# Fitting a minibinder to an EthD domain-containing protein

Let's begin with a proline. Its rigid ring sits where a short loop meets a helix in our target, an EthD domain-containing protein from Pseudomonadota. Follow that helix and we cross a patch of leucine and alanines, pass some acidic side chains, and reach a pair of arginines.

Here is the target: MLKMTMLVRRLPSLDHDEFDRYWREAHGPLVTRLALPLRIRRYVQTTVDAGDPVQDALRQARGTLAVDFDGLGELWWDSLDDYRAVRSTPEGLAAVAEVTADERRFVDLSRSCLWFGIERPMIG

And here is our starting minibinder, 66 residues long: NFSGMSRAEKEKLMDILAQALIDLYEEKMDLKDKGGDEDAIERVKNMIREVAEIYVELLRELEAEQ

Folding the sequences together gives this model.
Amino acid sequence: MLKMTMLVRRLPSLDHDEFDRYWREAHGPLVTRLALPLRIRRYVQTTVDAGDPVQDALRQARGTLAVDFDGLGELWWDSLDDYRAVRSTPEGLAAVAEVTADERRFVDLSRSCLWFGIERPMIG
Amino acid sequence: NFSGMSRAEKEKLMDILAQALIDLYEEKMDLKDKGGDEDAIERVKNMIREVAEIYVELLRELEAEQ
């Protein structure tokens, strides 16, 4: 399967709770409703818990950087061909445009990034 | 009709049309949020339909060139 991961930073106008609520309650249901024309097989939102003391201790013990982003969006398609086929129909094209327009309402796209990957399942 | 355009020019036009669709959906959402008049919303819906039709027509032409 094709996986797309998006590292998300929120709009400067939103605090983290506002970002999380919009993502969970507005954007998530929109993507779910459009999953068929978008050909999405799985969609997962992962927010950063910036206040977790166990996470802070782990970060310090491992010597990793502090998290400076707000979450990860993960989406799956059967293949790259399936991803491309979405734009071959008016319904798929419209769904892409609607979801992308909604992203602009809570995501700072200029400070976010995305990439395609193939999962290598090691456990599970 | 896209005669006289190179493949590169057609691909650039597709990007422009895709961006225009996103902008139009954003405008439609803004109008609905503000309780915009139904005539303005309908005009944006018509523009979305027109741009999407041009995009699909252009895509079909590019696929035929392969």
């Amino acid at each position: 399967m094709l996986k797309m991961t998006m590292l998300v930073r929120r709009l400067p106008s939103l605090d983290h709770d506002e970002f999380d609520r919009y993502w969970r309650e507005a954007h998530g249901p929109l993507v779910t409703r459009l999953a068929l024309p978008l050909r999405i097989r799985r969609y997962v939102q992962t927010t950063v818990d910036a206040g977790d003391p166990v996470q802070d201790a782990l970060r310090q013990a491992r010597g990793t950087l502090a998290v400076d982003f707000d979450g990860l969006g993960e989406l799956w398609w059967d293949s790259l061909d399936d991803y491309r086929a979405v734009r071959s129909t008016p319904e798929g094209l419209a769904a892409v445009a609607e979801v992308t327009a909604d992203e602009r309402r809570f995501v700072d796209l200029s400070r976010s990034c995305l990439w395609f990957g193939i999962e290598r399942p090691m456990i599970g | 009709n896209f005669s006289g355009m190179s493949r590169a020019e057609k691909e650039k036009l597709m990007d422009i049309l895709a961006q225009a669709l996103i902008d139009l959906y954003e405008e439609k959402m803004d109008l609905k949020d503000k309780g915009g008049d139904e005539d303005a919303i309908e005009r944006v819906k018509n523009m979305i339909r027109e741009v999407a039709e041009i995009y699909v027509e252009l895509l079909r032409e590019l696929e035929a060139e392969q």

Every structure and binding effect we discuss is inferred by computation rather than measured.

Residues numbered 84 to 105 belong to the target, and all lower numbers here are the binder's. Binder helix 1 lays L21, I22, Y25 and M29 along the target helix, while D23 and E26 form salt bridges with R104, and D30 and D33 with R105. From helix 2, Y55 meets L93 and V56 meets our proline, P90. Each candidate is made from the best design so far, the current lead, and compared with it.

## 1. V56T

We start in helix 2 with V56T, and predicted binding is reduced. Valine rests against P90; threonine has a similar shape but swaps a methyl for a hydroxyl. The candidate cannot be placed reliably on the target, so contacts cannot tell us why it suffers.

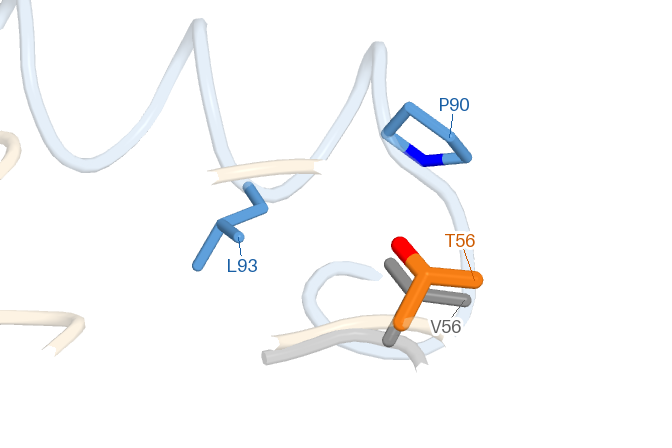
V56T beside target P90 and L93, with the old side chain gray, the new one orange and target residues blue. Dashes in these pictures mark polar contacts in a single prediction; some don't hold up in repeat predictions, and the text doesn't count them.

## 2. I22M, D33L, L59I, E63F

Together, I22M, D33L, L59I and E63F rank far lower. In the lead, I22 nestles among A97, T100, A101 and R104, D33 pairs with R105, and L59 and E63 graze the S88 region. No dependable bound structure emerges. Disturbed packing and a lost charge are both plausible causes.

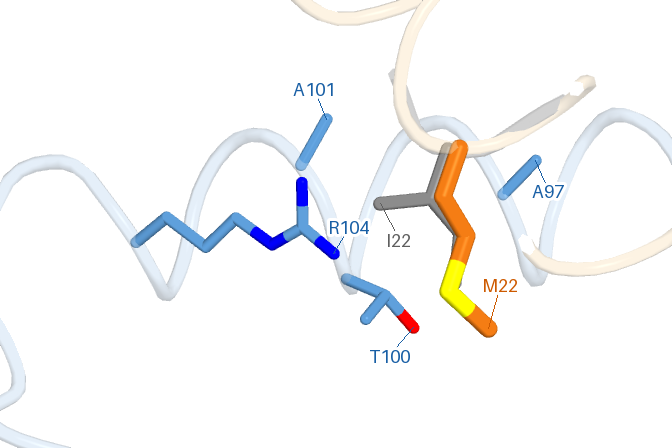
I22M near target A97, T100, A101 and R104, with the candidate laid onto the earlier design's pose.

## 3. L21F, I22S, M29I, E63I

Next come L21F, I22S, M29I and E63I, a set predicted to be strongly deleterious. It reworks much of helix 1's nonpolar face, which spans the target from L93 to R105. Small, polar serine may leave I22's space unfilled, but without a trustworthy pose that is a guess.

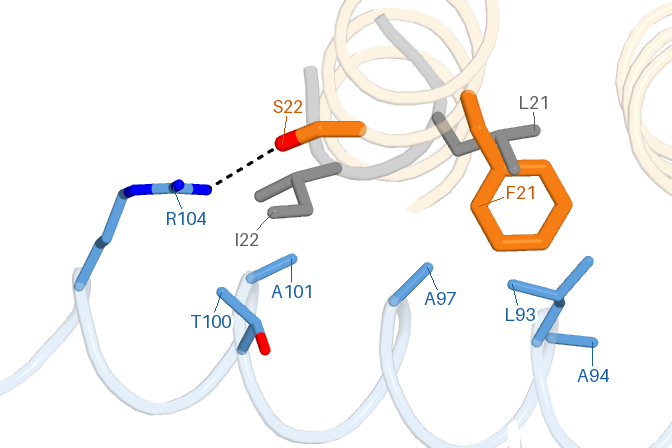
I22S and L21F with target L93, A94, A97, T100, A101 and R104.

## 4. Y25V

With Y25V, in helix 1, predicted binding is improved. Tyrosine lies over A94, A97 and E98; valine covers A97, E98 and A101, and binder K28 gains a salt bridge to E98. A compact side chain probably fits this alanine-rich surface more easily. This becomes the current lead.

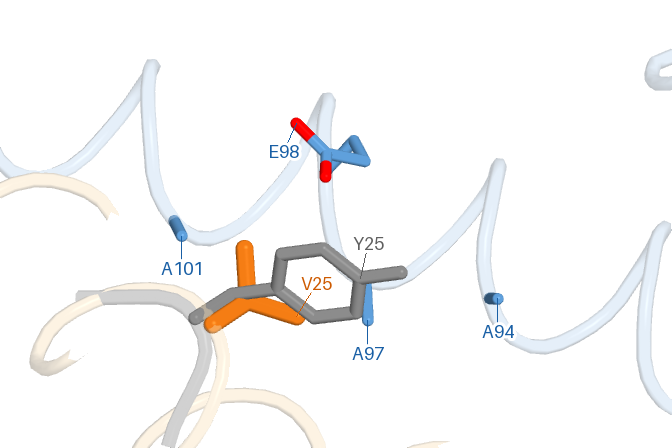
Y25V against target A94, A97, E98 and A101.

## 5. A18L, E27K, K28R, L59F

The candidate carrying A18L, E27K, K28R and L59F ranks higher. In helix 2, F59 reaches R87 as well as the S88 that leucine touches. Y55 also meets R87, and R60 hydrogen-bonds to the S88 backbone, although A52 and E53 leave P90.

In helix 1, L18 now brushes L93 and V96, position 27 stays out of contact, and R28 only skims E98 where lysine makes a salt bridge. Better packing around R87 may explain the gain, but no edit is isolated. We carry all four forward.

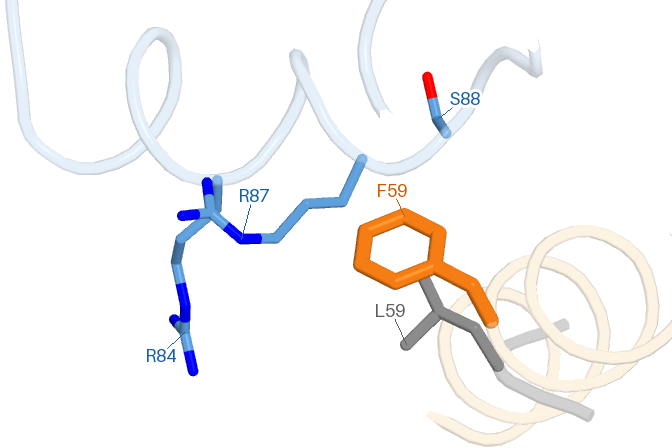
L59F beside target R84, R87 and S88.

## 6. M29F

M29F, on helix 1, is predicted to be very harmful. Methionine lies against A101, D102 and R105, whereas phenylalanine contacts E98, A101 and D102. Binder D30 loses its salt bridge to R105, though R28 gains one to E98. Perhaps the rigid ring cannot accommodate R105 as a flexible chain does. We keep methionine.

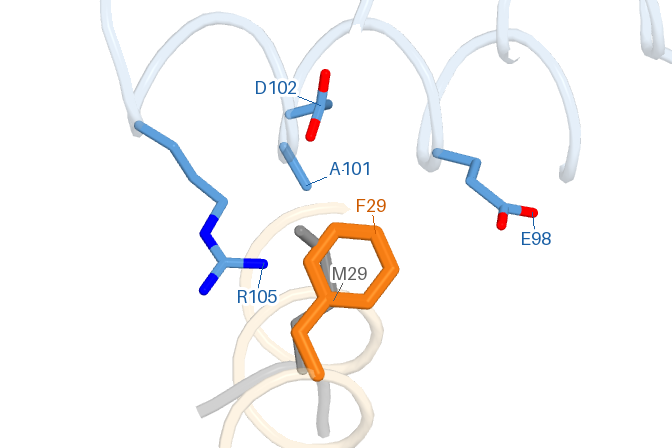
M29F among target E98, A101, D102 and R105.

## 7. D33E

Now we take D33E, and predicted binding is essentially unchanged. Either acid reaches from helix 1 to form a salt bridge with R105, whose long side chain presumably adjusts to the extra methylene. The lead retains D33.

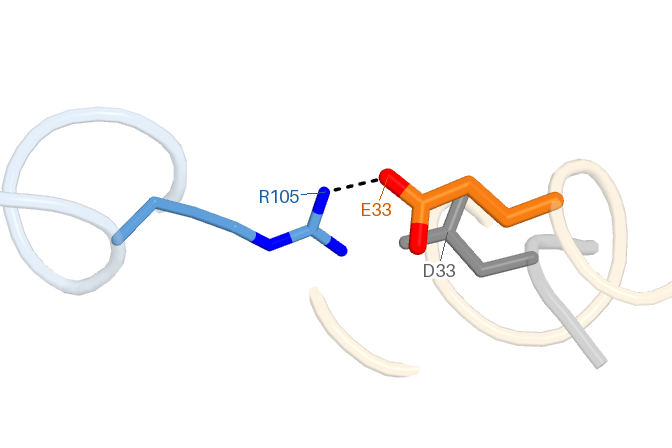
D33E facing target R105.

## 8. L18W, L21M, Y55W, F59G

Combining L18W, L21M, Y55W and F59G reduces predicted binding. W18 spreads over L93, V96, A97 and T100, and M21 keeps leucine's partners. R28 pairs with E98, and A52 and E53 return to P90.

But G59 gives up R87 and S88, W55 loses R87, I22 loses A101, and D23 loses its bridge to R104. Glycine also tends to destabilize helices. These costs apparently outweigh the new contacts, and the lead stands.

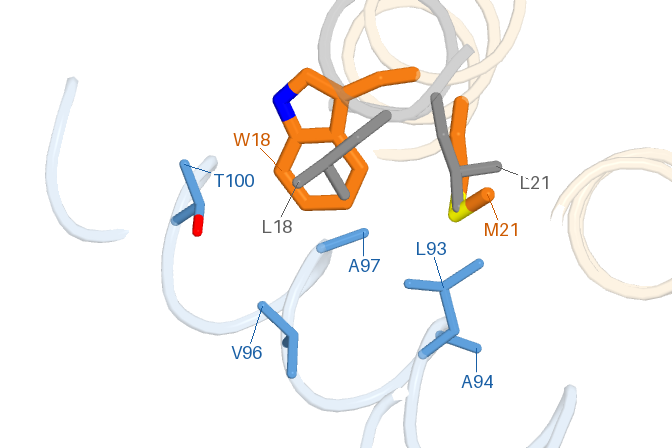
L18W and L21M with target L93, A94, V96, A97 and T100.

## 9. L18H

L18H is predicted to be deleterious. Leucine lightly touches L93 and V96; histidine grazes only V96, and binder Y55 loses R87. A polar ring may suit this nonpolar edge less well, although such faint contacts explain little.

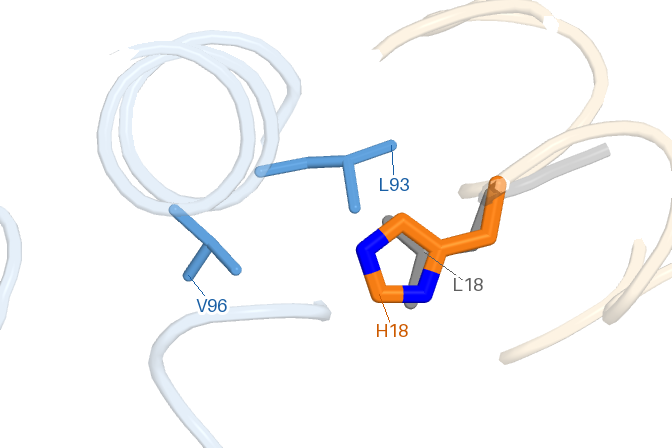
L18H near target L93 and V96.

## 10. D23N

What about D23N? It is predicted to be neutral. The salt bridge from helix 1 to R104 becomes a hydrogen bond, which may suffice because binder E26 still offers a charge nearby. We stay with aspartate.

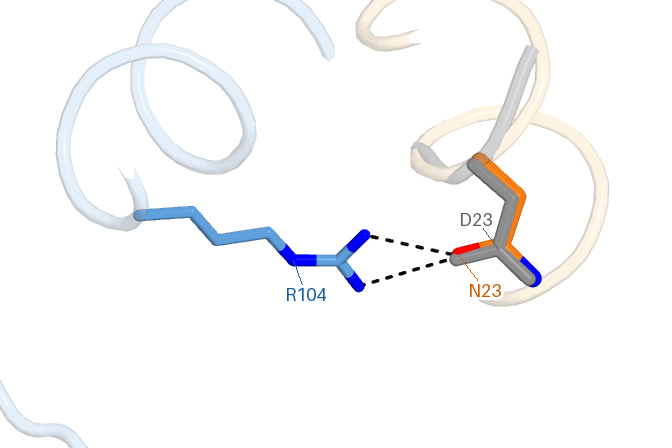
D23N facing target R104.

## 11. K27E

Reversing an earlier edit with K27E is predicted to be harmless. Neither side chain makes lasting contact with the target, which likely explains why this helix 1 position tolerates either charge. K27 remains.

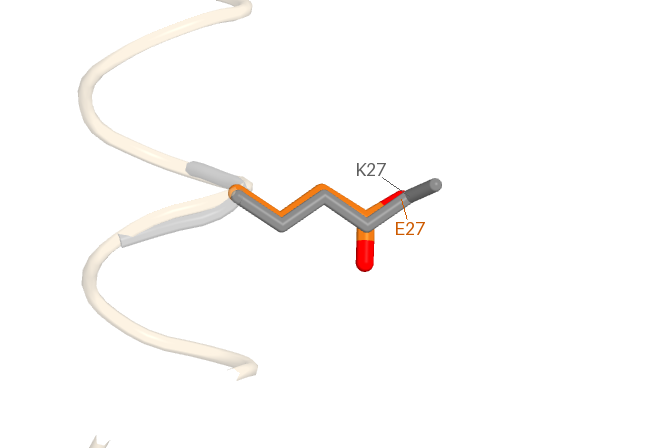
K27E, with no target residue close enough to be drawn.

## 12. V25R, D30E, D33L, F59I

When we apply V25R, D30E, D33L and F59I, predicted binding is greatly reduced. The candidate has no convincing placement, so we reason from the lead. A long, charged arginine replaces valine over A97 and A101, the acids facing R105 are lengthened or removed, and the ring against R87 and S88 disappears. Any of these could contribute.

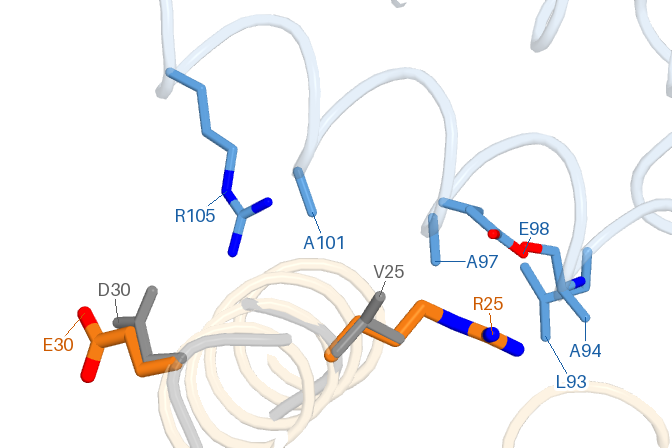
V25R and D30E laid onto the earlier design's pose, with target L93, A94, A97, E98, A101 and R105.

## 13. L21A

Trimming a helix 1 side chain with L21A is predicted to be beneficial. Leucine presses on L93 and A97, while alanine hardly reaches A97. Elsewhere, A52 settles against P90 and L93 and R28 bridges to E98, although M29 loses D102. Less bulk may let both binder helices seat better. This is our new lead.

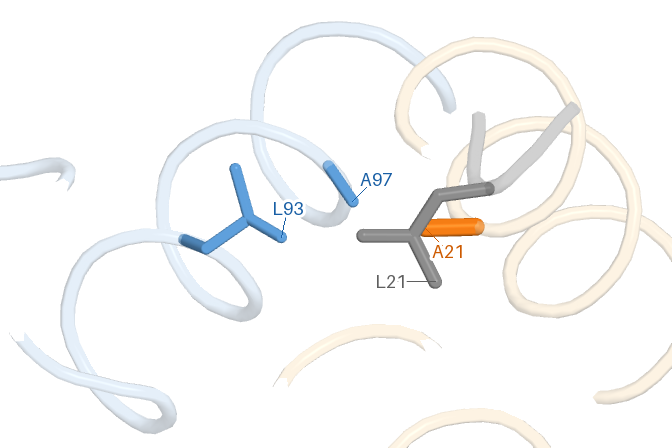
L21A beside target L93 and A97.

## 14. L18A, A21D, I22V, E26Q

Still in helix 1, the candidate with L18A, A21D, I22V and E26Q ranks far lower. Its bound arrangement is uncertain. Judging from the lead, it shrinks nonpolar side chains at 18 and 22, puts a charge beside nonpolar A97, and removes E26's salt bridge to R104. We cannot apportion the blame.

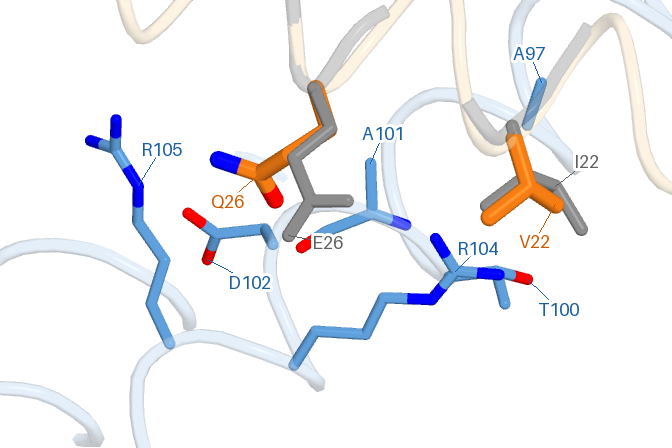
I22V and E26Q with target A97, T100, A101, D102, R104 and R105.

## 15. I22Y, R28Q, E53P, F59L

I22Y, R28Q, E53P and F59L together are predicted to be severely harmful. Again there is no reliable complex to inspect. Tyrosine may crowd the space between A97 and R104, glutamine cannot form a salt bridge with E98, proline may distort helix 2 near P90, and leucine offers R87 less surface.

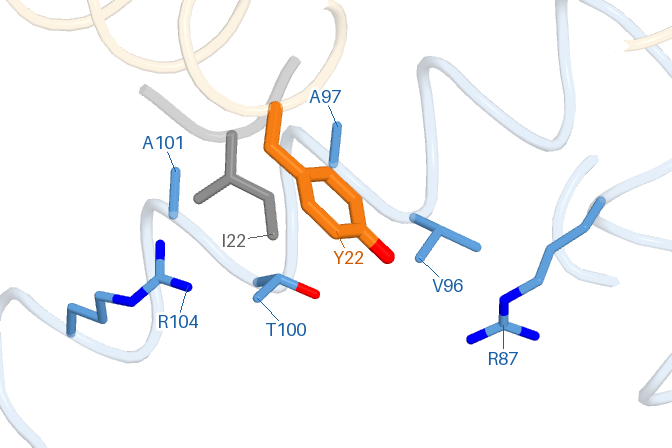
I22Y among target R87, V96, A97, T100, A101 and R104.

## 16. D33E

D33E returns, now on the lead containing A21, and is predicted to be neutral. The salt bridge to R105 survives as before, suggesting that side-chain length matters little here. The lead stays as it is.

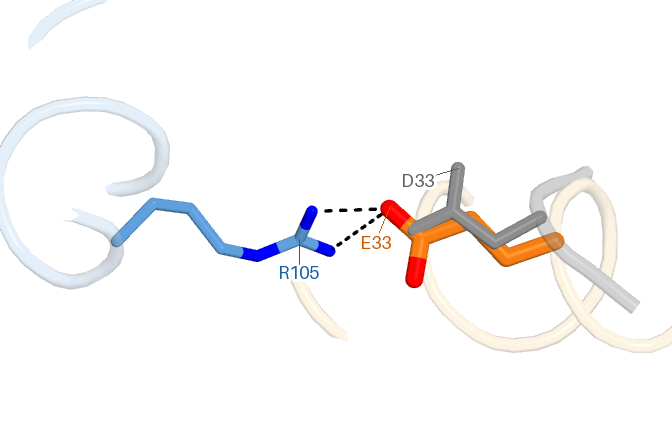
D33E beside target R105.

## 17. I22V

On its own, I22V leaves predicted binding about the same. Valine keeps isoleucine's branched shape and its contacts with A97, T100, A101 and R104. So candidate 14's large drop probably comes from its other edits, or from the combination. We retain I22.

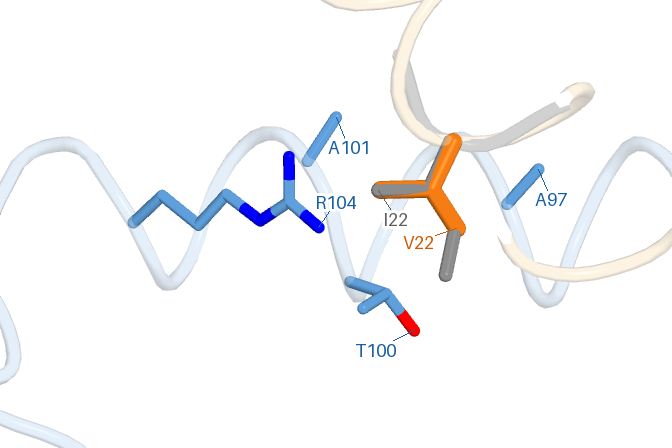
I22V against target A97, T100, A101 and R104.

## 18. D33E, M47Q, V56T, R60L

With D33E, M47Q, V56T and R60L, predicted binding is improved. E33 maintains the bridge to R105, and position 47 in helix 2 stays off the interface. T56 preserves valine's packing against S88, T89 and P90 and adds a hydrogen bond to the T89 backbone. L60 leans on S88 in place of arginine's backbone hydrogen bond.

Remember that V56T alone ranks lower in the starting design. Its hydroxyl may help only once helix 2 sits against the loop, or the companion edits may supply the gain. All four are kept.

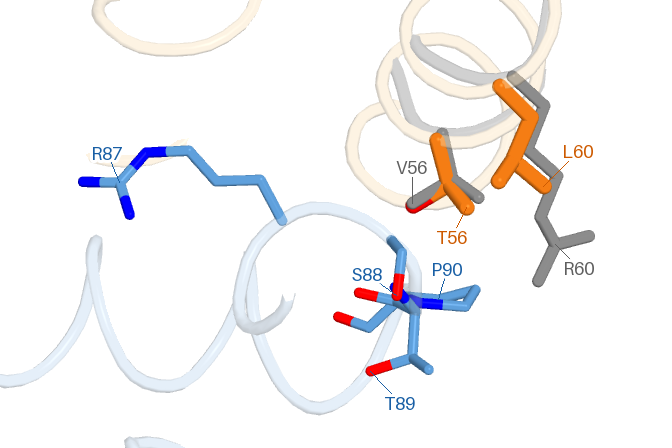
V56T and R60L with target R87, S88, T89 and P90.

## What this target wants

Candidate 18 is the best design overall, and it ranks far higher than the start. It carries A18L, L21A, Y25V, E27K, K28R, D33E, M47Q, V56T, L59F and R60L.

Here is its sequence: NFSGMSRAEKEKLMDILLQAAIDLVEKRMDLKEKGGDEDAIERVKNQIREVAEIYTELFLELEAEQ

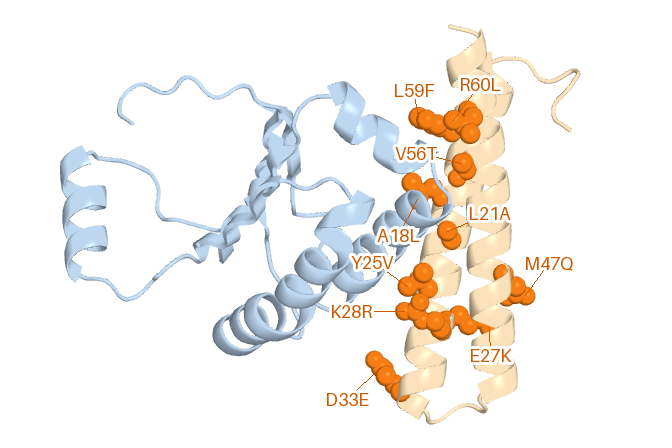
The whole final complex, with the target pale blue, the binder pale orange and side chains that differ from the start as orange spheres.

Along binder helix 1, the predictions favor modest nonpolar side chains facing target A97 and A101: alanine at 21, isoleucine or valine at 22, valine at 25 and flexible methionine at 29. Polar partners surround them, with Q19, D23 and E26 engaging R104, D30 and E33 engaging R105, and R28 pairing with E98. Position 23 tolerates asparagine, and 33 accepts either acid.

On helix 2, the favored design surrounds the target's proline with A52, E53 and T56. Aromatic Y55 and F59 lie against R87, L60 rests on S88, and E63 pairs with R84. Support for the edits here comes from combinations, so individual preferences are less certain.

And what should we avoid? The predictions argue against aromatic bulk at 25 and especially 29, against histidine at 18, and, more tentatively, against a charge at 21 or stripping the acids from 26 and 33. They favor a low, nonpolar face against the target helix, edged with complementary charges.